The target was an ATPase from Brocadia, possibly a single domain of it.

Target sequence: MRGKKAIGFEVKAATVWKKEYSGVLNQRFREKLLQKCFGIYLGDTRLKDHEVHVLPLKEFMRDIALGKILNIA

Starting nanobody (VHH), numbered sequentially like the target: EVQLVESGGGLVQPGGSLRLSCAASGRIFGILYMGWYRQAPGKGRELVAGILLPSGRIGYADSVKGRFTISRDNAKNTLYLQMNSLRPEDTAVYYCAFLIRSDPDNPGVYVLYWGQGTLVTVSS

Here is the predicted structure of the unmutated complex.
């Protein structure tokens, strides 16, 4: 049985993204358990912390409209 | 497995109101995000409003602030959009989108589901 591709999400009600928020996602990505990793927070700047794409909430909502979030059937 | 069904679209005069609903059914073990999107003829799909469920934080597109209100009923996995003071430029197909965990054995796995769309036409 093949494993399913997965998208990891971490969500914080914080305006500053701390590196510790990305830890579990980056570990799961290194273990090849996740295809993509997103962090969602209340700050204003798009960031990348290793493999985690960190997005302001409003940017995340726009990325959905642009088809930048994978669909898993 | 998971289905989203929009309803409430129709023809309405400028200044009128409509209420859209989006009901989710199927194997749902968590919802991270719910949102409304719209696509006007000849244009790309755009954000209308969304709710991030862990925090309950709501975001609106600037073009609908003060006129549209997003809300939800957690007990029914249903998302609503109250649209007031409708304008011809609000004419579009409206889609709901949910980010759903549908597999209890994979808590980190979320899938983005879309509804089929409901047409809103604002015209005199």
């Amino acid at each position: 049985m093949r494993g399913k591709k997965a998208i990891g999400f971490e969500v914080k009600a914080a305006t500053v993204w701390k590196k510790e928020y990305s830890g579990v996602l980056n570990q799961r990505f290194r273990e090849k358990l996740l295809q993509k990793c997103f962090g969602i927070y209340l700050g204003d700047t798009r960031l990348k912390d290793h493999e985690v794409h960190v997005l302001p909430l409003k940017e995340f909502m726009r990325d959905i409209a642009l088809g930048k979030i994978l669909n898993i059937a | 497995e998971v289905q989203l069904v929009e309803s409430g679209g129709g023809l309405v005069q400028p200044g009128g109101s409509l209420r859209l609903s989006c009901a989710a059914s199927g194997r749902i073990f968590g919802i991270l995000y719910m949102g409304w999107y719209r696509q006007a003829p000849g244009k790309g799909r755009e954000l209308v409003a969304g709710i991030l469920l862990p925090s309950g934080r709501i975001g609106y597109a600037d073009s609908v602030k003060g006129r549209f209100t997003i809300s939800r009923d957690n007990a029914k996995n249903t998302l609503y959009l109250q649209m007031n003071s409708l304008r011809p430029e609000d004419t579009a197909v409206y889609y709901c989108a949910f980010l759903i965990r549908s597999d209890p054995d994979n808590p980190g796995v979320y899938v983005l589901y879309w509804g089929q769309g409901t047409l809103v036409t604002v015209s005199s």

All structures and changes in binding described here came from prediction, not from measurement.

## Round 1: R57G/G108P

The double mutation R57G/G108P was predicted to stabilize the complex greatly, and became the current lead. The starting nanobody had no reliable placement on the target. In the variant, G57 in CDR2 grazed target L57, and P108 in CDR3 grazed target A6 and I7. Removing a long, charged arginine near a hydrophobic patch may have helped, but neither mutation could be credited separately.

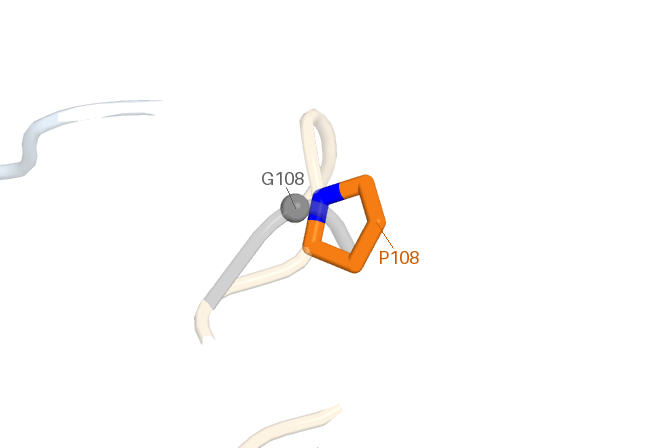
G108P, with the old binder laid onto the new pose and no target residue near enough to draw; close-ups show old side chains in gray, new ones in orange and target residues in blue. Throughout, dashed lines are the polar contacts of just the one model drawn; the discussion ignores those that don't recur across predictions.

## Round 2: V109Q

With V109Q in CDR3, the modelled interaction got stronger, and the mutation was carried forward. Valine had rested against target K4. Glutamine lay against both K4 and K5 and hydrogen-bonded to the K5 backbone. A longer, polar side chain probably suited this lysine-rich loop better than a short hydrophobic one.

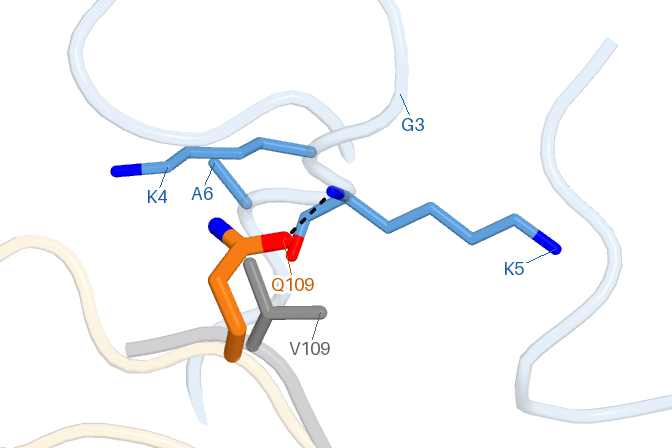
V109Q beside target G3, K4, K5 and A6.

## Round 3: I58V

I58V in CDR2 left predicted binding essentially unchanged and was not adopted. Isoleucine had only brushed target L57 and M61, and valine still brushed L57. Such marginal contact apparently made one methyl group dispensable.

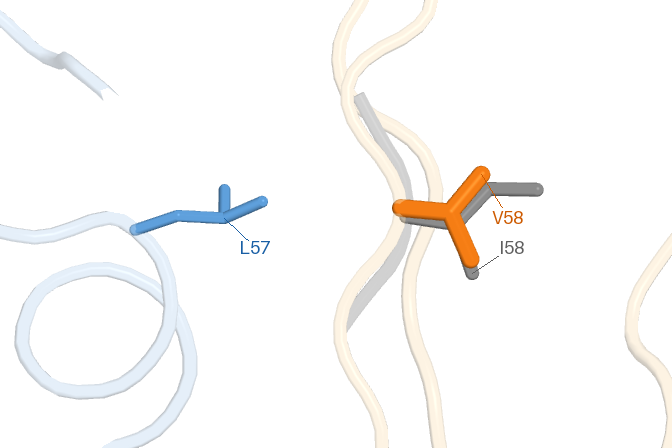
I58V beside target L57.

## Round 4: L32Y/I51V

The L32Y/I51V variant was much less likely to bind, by the model, and was dropped. L32 in CDR1 had packed against F9 on a target strand, whereas tyrosine made no persistent contact. Position 51 in CDR2 made none with either side chain.

Elsewhere, binder L52 lost target F60, binder L99 lost target I64, and the backbone of binder Y60 lost its hydrogen bond to target K58. Binder Y37 and W114 gained contact with I64. A larger, more polar ring may have fitted poorly beside F9, although I51V could also have altered the support for CDR2.

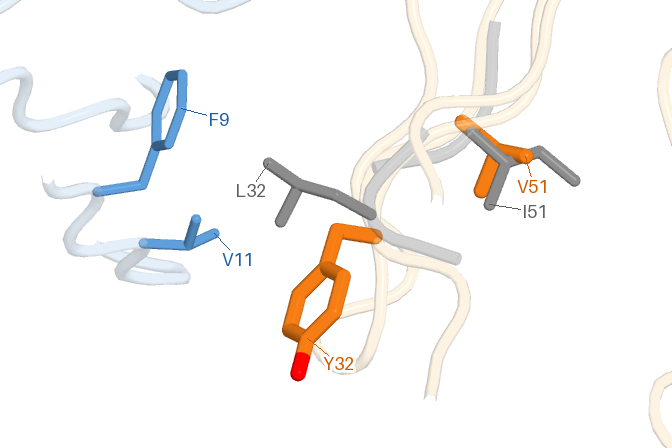
L32Y/I51V with target F9 and V11.

## Round 5: G59F

G59F in CDR2 was predicted to destabilize the complex severely and was not kept. Glycine had lightly touched L57, K58 and M61 on a target helix, and phenylalanine packed against them. Binder Y37, L99 and Q109 also gained contacts. However, binder L52 lost target F60, and target K58 lost both its hydrogen bond to the binder Y60 backbone and its salt bridge to binder D62. The ring probably acted as a wedge where the two proteins needed to lie close.

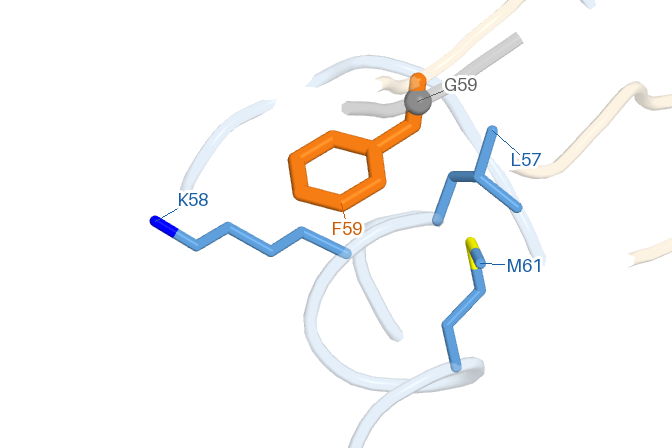
G59F beside target L57, K58 and M61.

## Round 6: Y110I

The modelled interaction became far weaker with Y110I in CDR3, so the current lead stood. Isoleucine contacted target F9, as tyrosine had, but the neighbouring contacts changed. Binder L99 left target I64 and L70 for F9, and binder Q109 no longer rested on target K4. A flat aromatic ring may have both matched F9 and positioned CDR3 better than a compact, branched side chain could.

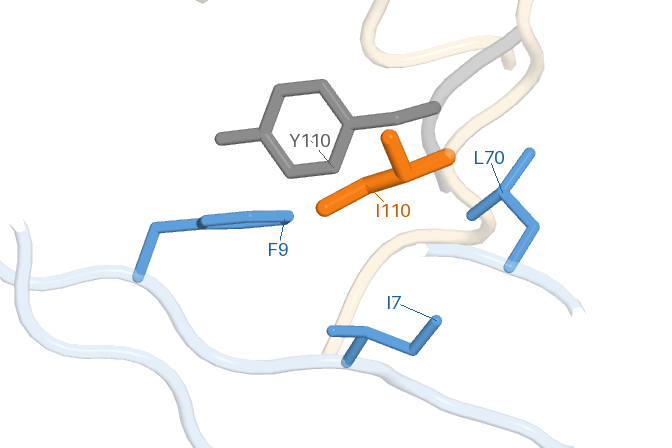
Y110I with target I7, F9 and L70.

## Round 7: D103E/Q109R

D103E/Q109R, both in CDR3, made no appreciable difference to predicted binding and was set aside. D103 had skimmed target K4, while Q109 had lain against K4 and K5 and bonded to the K5 backbone. Neither replacement held a lasting contact. The contacts did not explain this tolerance, which suggested that the glutamine hydrogen bond was not essential.

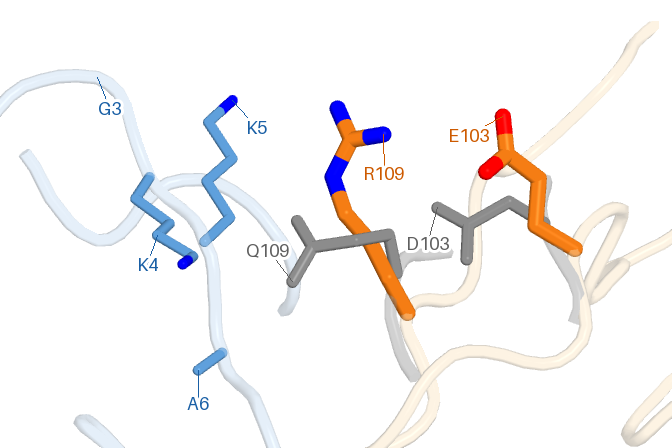
D103E/Q109R with target G3, K4, K5 and A6.

## Round 8: P108G

P108G, which restored the starting residue, was predicted to stabilize the complex and gave a new lead. Proline had made only glancing contact with target K5, A6 and I7. Glycine formed a backbone-to-backbone hydrogen bond with I7 on a target strand, although binder P107 lost its packing against A6. Proline restricts the backbone and has no amide hydrogen, so glycine plausibly paired with the strand more easily. In hindsight, R57G was the likelier source of the gain in round 1.

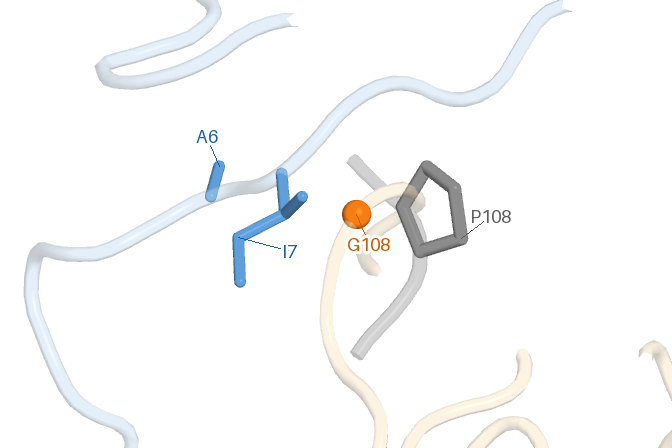
P108G beside target A6 and I7.

## Round 9: L52N

By the model, L52N in CDR2 made the nanobody far less likely to bind, and it was discarded. Leucine had sat among target V11, I40, L57 and F60, a hydrophobic pocket formed by strand and helix residues. With asparagine, the nanobody could no longer be placed with confidence. An amide is costly to bury without hydrogen-bond partners, and this single mutation pointed to L52 as a hydrophobic anchor.

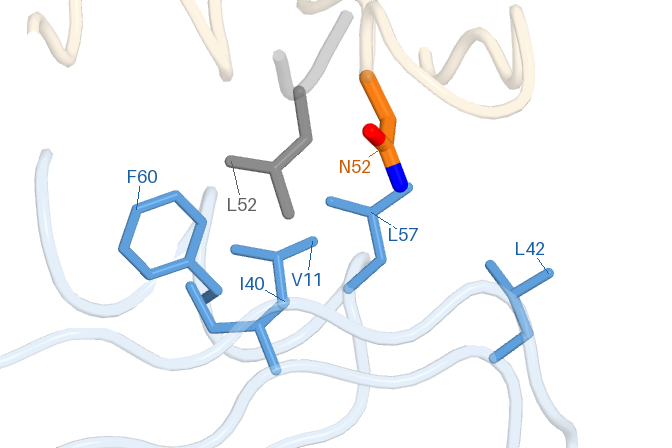
L52N with target V11, I40, L42, L57 and F60.

## Round 10: V111M

The modelled interaction was about as strong with V111M in CDR3 as without it, and valine was retained. Both side chains only grazed target L70. The extra length of methionine found no further packing, as might be expected at the edge of an interface.

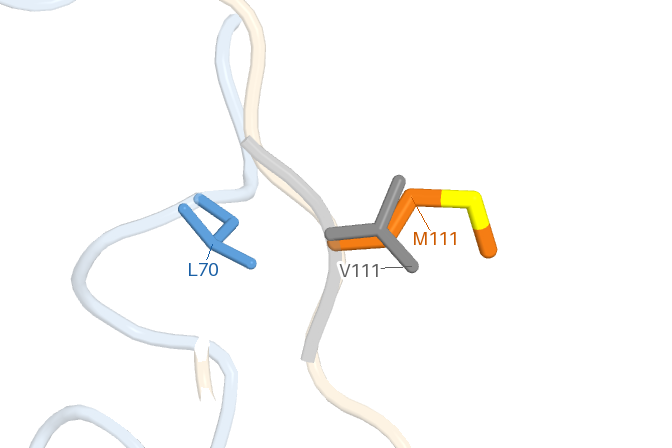
V111M beside target L70.

## Round 11: L52Q/I58F

A large destabilization was predicted for L52Q/I58F, and neither CDR2 mutation was kept. Q52 still contacted target V11 and L57 but lost I40 and F60, while F58 lacked even the faint contact of isoleucine with target L57.

The nanobody shifted. Binder L32, Y37 and G108 gained contacts with target V11, I64 and F9, respectively, but binder L47 left target R62, and binder Y60 and D62 lost their bonds to target K58. The result was consistent with the pocket disfavoring an amide, as in round 9, although F58 may have contributed.

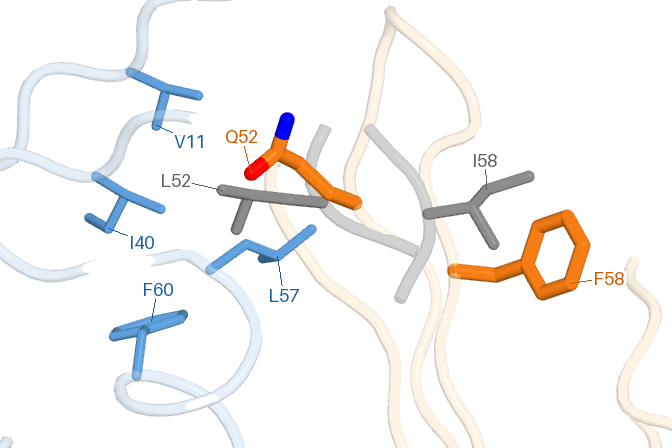
L52Q/I58F with target V11, I40, L57 and F60.

## Round 12: G108L

G108L in CDR3 made the modelled interaction much weaker, and glycine stayed. Leucine preserved the backbone hydrogen bond with target I7 and added packing against target A6 and L34, so the contacts alone did not account for the loss. Since glycine outperformed both proline and leucine, the loop may have needed a backbone shape, or a closeness of approach, that a side chain hindered.

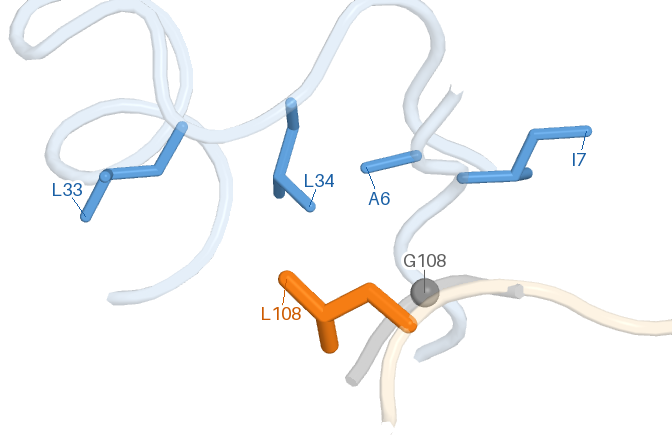
G108L with target A6, I7, L33 and L34.

## Round 13: I58V

I58V, this time in the lead carrying G108, had a negligible predicted effect and was not carried forward. Isoleucine and valine each just reached target L57. As in round 3, the site did not appear to distinguish between these similar side chains.

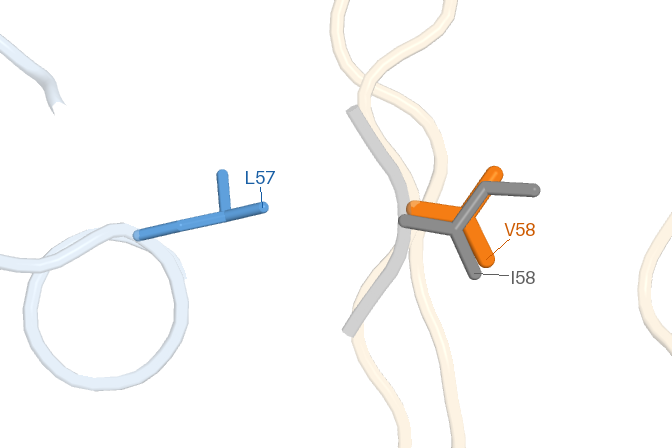
I58V next to target L57.

## Round 14: G50S/L53S

With G50S/L53S in CDR2, binding was far less likely according to the model, and the current lead was retained. G50 had been in slight contact with target M61, and L53 with target V11. The variant had no dependable binding position. Serine might have crowded M61 at position 50 or removed hydrophobic cover beside the L52 anchor at position 53, but these effects could not be separated.

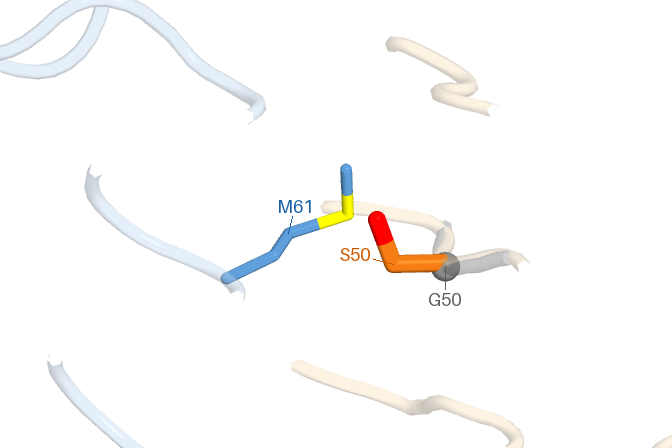
G50S with target M61, the variant laid onto the earlier design's pose.

## Round 15: Y33K/L52F

Y33K/L52F was predicted to destabilize the complex markedly and was rejected. Y33 in CDR1 had packed against target F60, M61 and I64, and L52 in CDR2 had occupied the hydrophobic pocket. The variant docked differently, with K33 against target L66 and F52 making no sustained contact. Lysine was probably a poor match for the nonpolar helix face, and phenylalanine may have been too large for the pocket. Either could have displaced the nanobody.

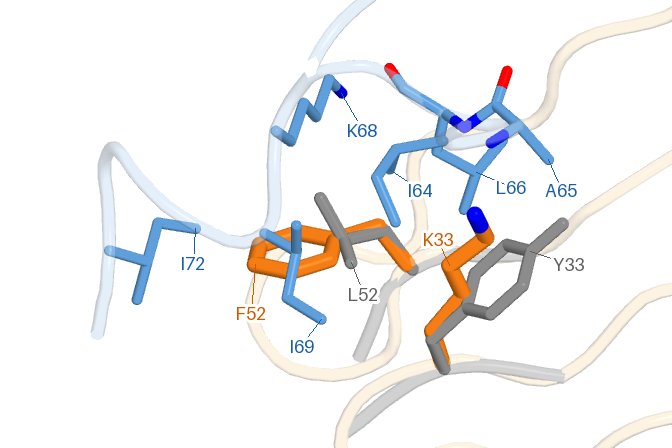
Y33K/L52F with target I64, A65, L66, K68, I69 and I72, the old binder laid onto the new pose.

## Round 16: Y110L

Y110L in CDR3 weakened the modelled interaction, so tyrosine was kept. Leucine still packed against target F9, leaving no obvious lost contact to explain the result. The penalty was smaller than for isoleucine in round 6, though the lead had changed in between. Both results suggested that hydrophobicity alone could not replace the tyrosine ring.

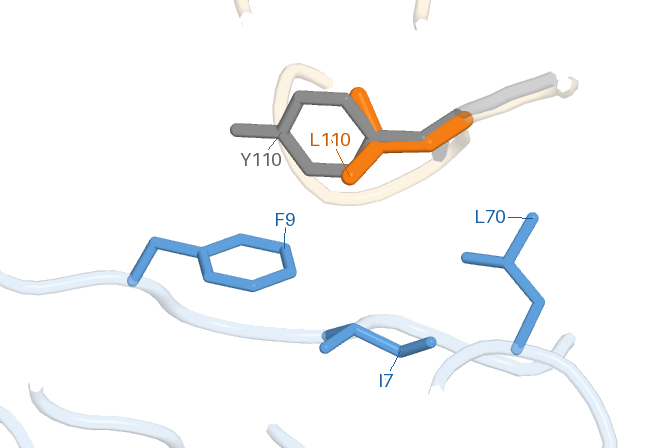
Y110L with target I7, F9 and L70.

## Round 17: G59R

The model rated the CDR2 variant G59R much less likely to bind, and it was not taken further. Arginine packed against target L57 and M61, which glycine had only skimmed, and the nanobody shifted, gaining the same contacts as in round 11. Binder L47 lost target R62, binder L52 lost target F60, and the binder Y60 backbone lost its bond to target K58. Because phenylalanine had also disrupted the L52 and Y60 contacts, bulk seemed a likelier cause than charge.

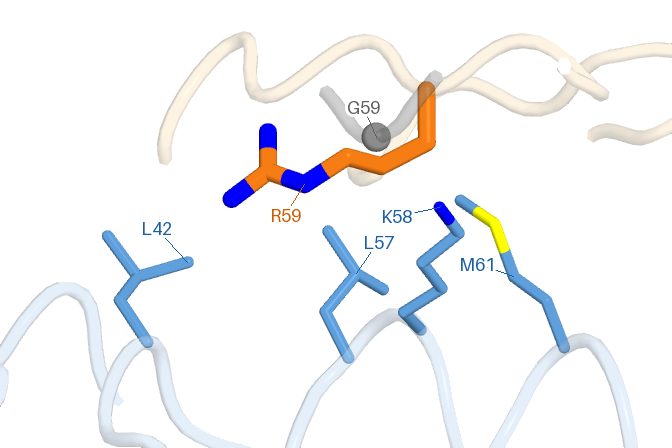
G59R with target L42, L57, K58 and M61.

## Round 18: G57L

G57L in CDR2 was predicted to stabilize the complex, and the variant became the current lead. Glycine had been in marginal contact with target L57, whereas the new leucine packed against A13 in a target loop. Taken with round 1, this suggested that the site had room for a side chain but preferred a nonpolar one to the original arginine.

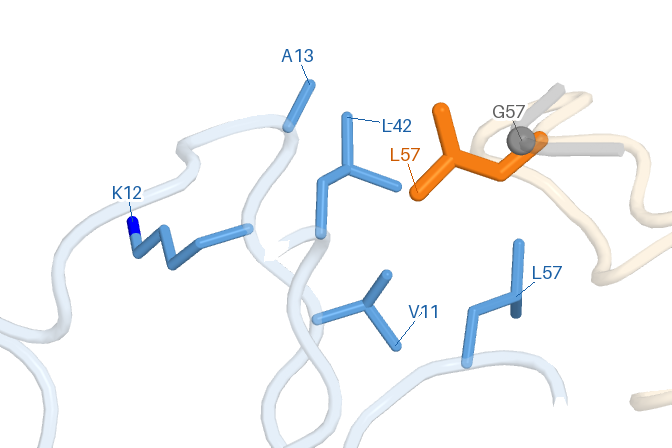
G57L with target V11, K12, A13, L42 and L57.

## Final design and target preferences

The best design was the round 18 variant, which differed from the start by R57L/V109Q. It had a confidently modelled interface and was predicted to be far more likely to bind than the starting nanobody.

Final sequence: EVQLVESGGGLVQPGGSLRLSCAASGRIFGILYMGWYRQAPGKGRELVAGILLPSGLIGYADSVKGRFTISRDNAKNTLYLQMNSLRPEDTAVYYCAFLIRSDPDNPGQYVLYWGQGTLVTVSS

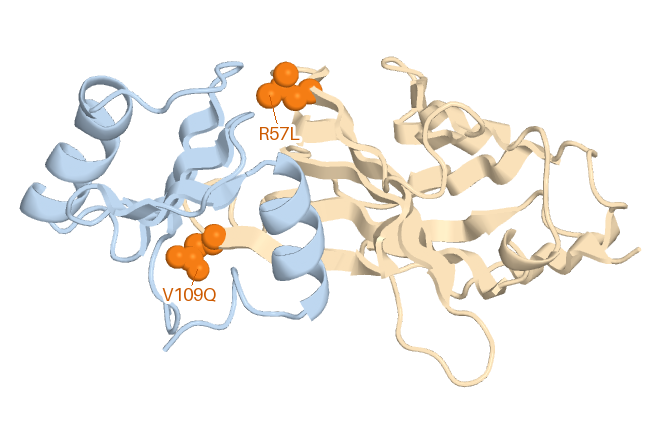
The whole final complex, with the target in pale blue, the binder in pale orange and the side chains that differ from the start as orange spheres.

The predictions favored a binder that covered the hydrophobic surface between the target's strands and helix. Leucine at binder position 52 suited the pocket of target V11, I40, L57 and F60, with binder Y33 nearby against target F60, M61 and I64. Target F9 was met by binder L32 and Y110, where the aromatic ring was preferred to either aliphatic replacement. At the rim, the model favored leucine at binder position 57, against target A13, and glutamine over valine at 109.

Other contacts were modelled but never tested by mutation. Binder L99 packed against target I64 and L70, and binder L112 against I64. In the framework, L47 lay against target K58, M61 and R62, Y37 hydrogen-bonded to the target M61 backbone, and both Y37 and W114 packed against target A65. Target K58 formed a salt bridge with binder D62 and a hydrogen bond with the binder Y60 backbone.

Glycine was favored at binder position 59, close to the helix, and at 108, where the backbone paired with target I7. Conservative changes at binder positions 58 and 111 made little difference. The predictions argued against polar residues in the L52 pocket, loss of the Y110 ring, a return to arginine at 57, and bulky side chains at 59 or 108, even when they added contacts.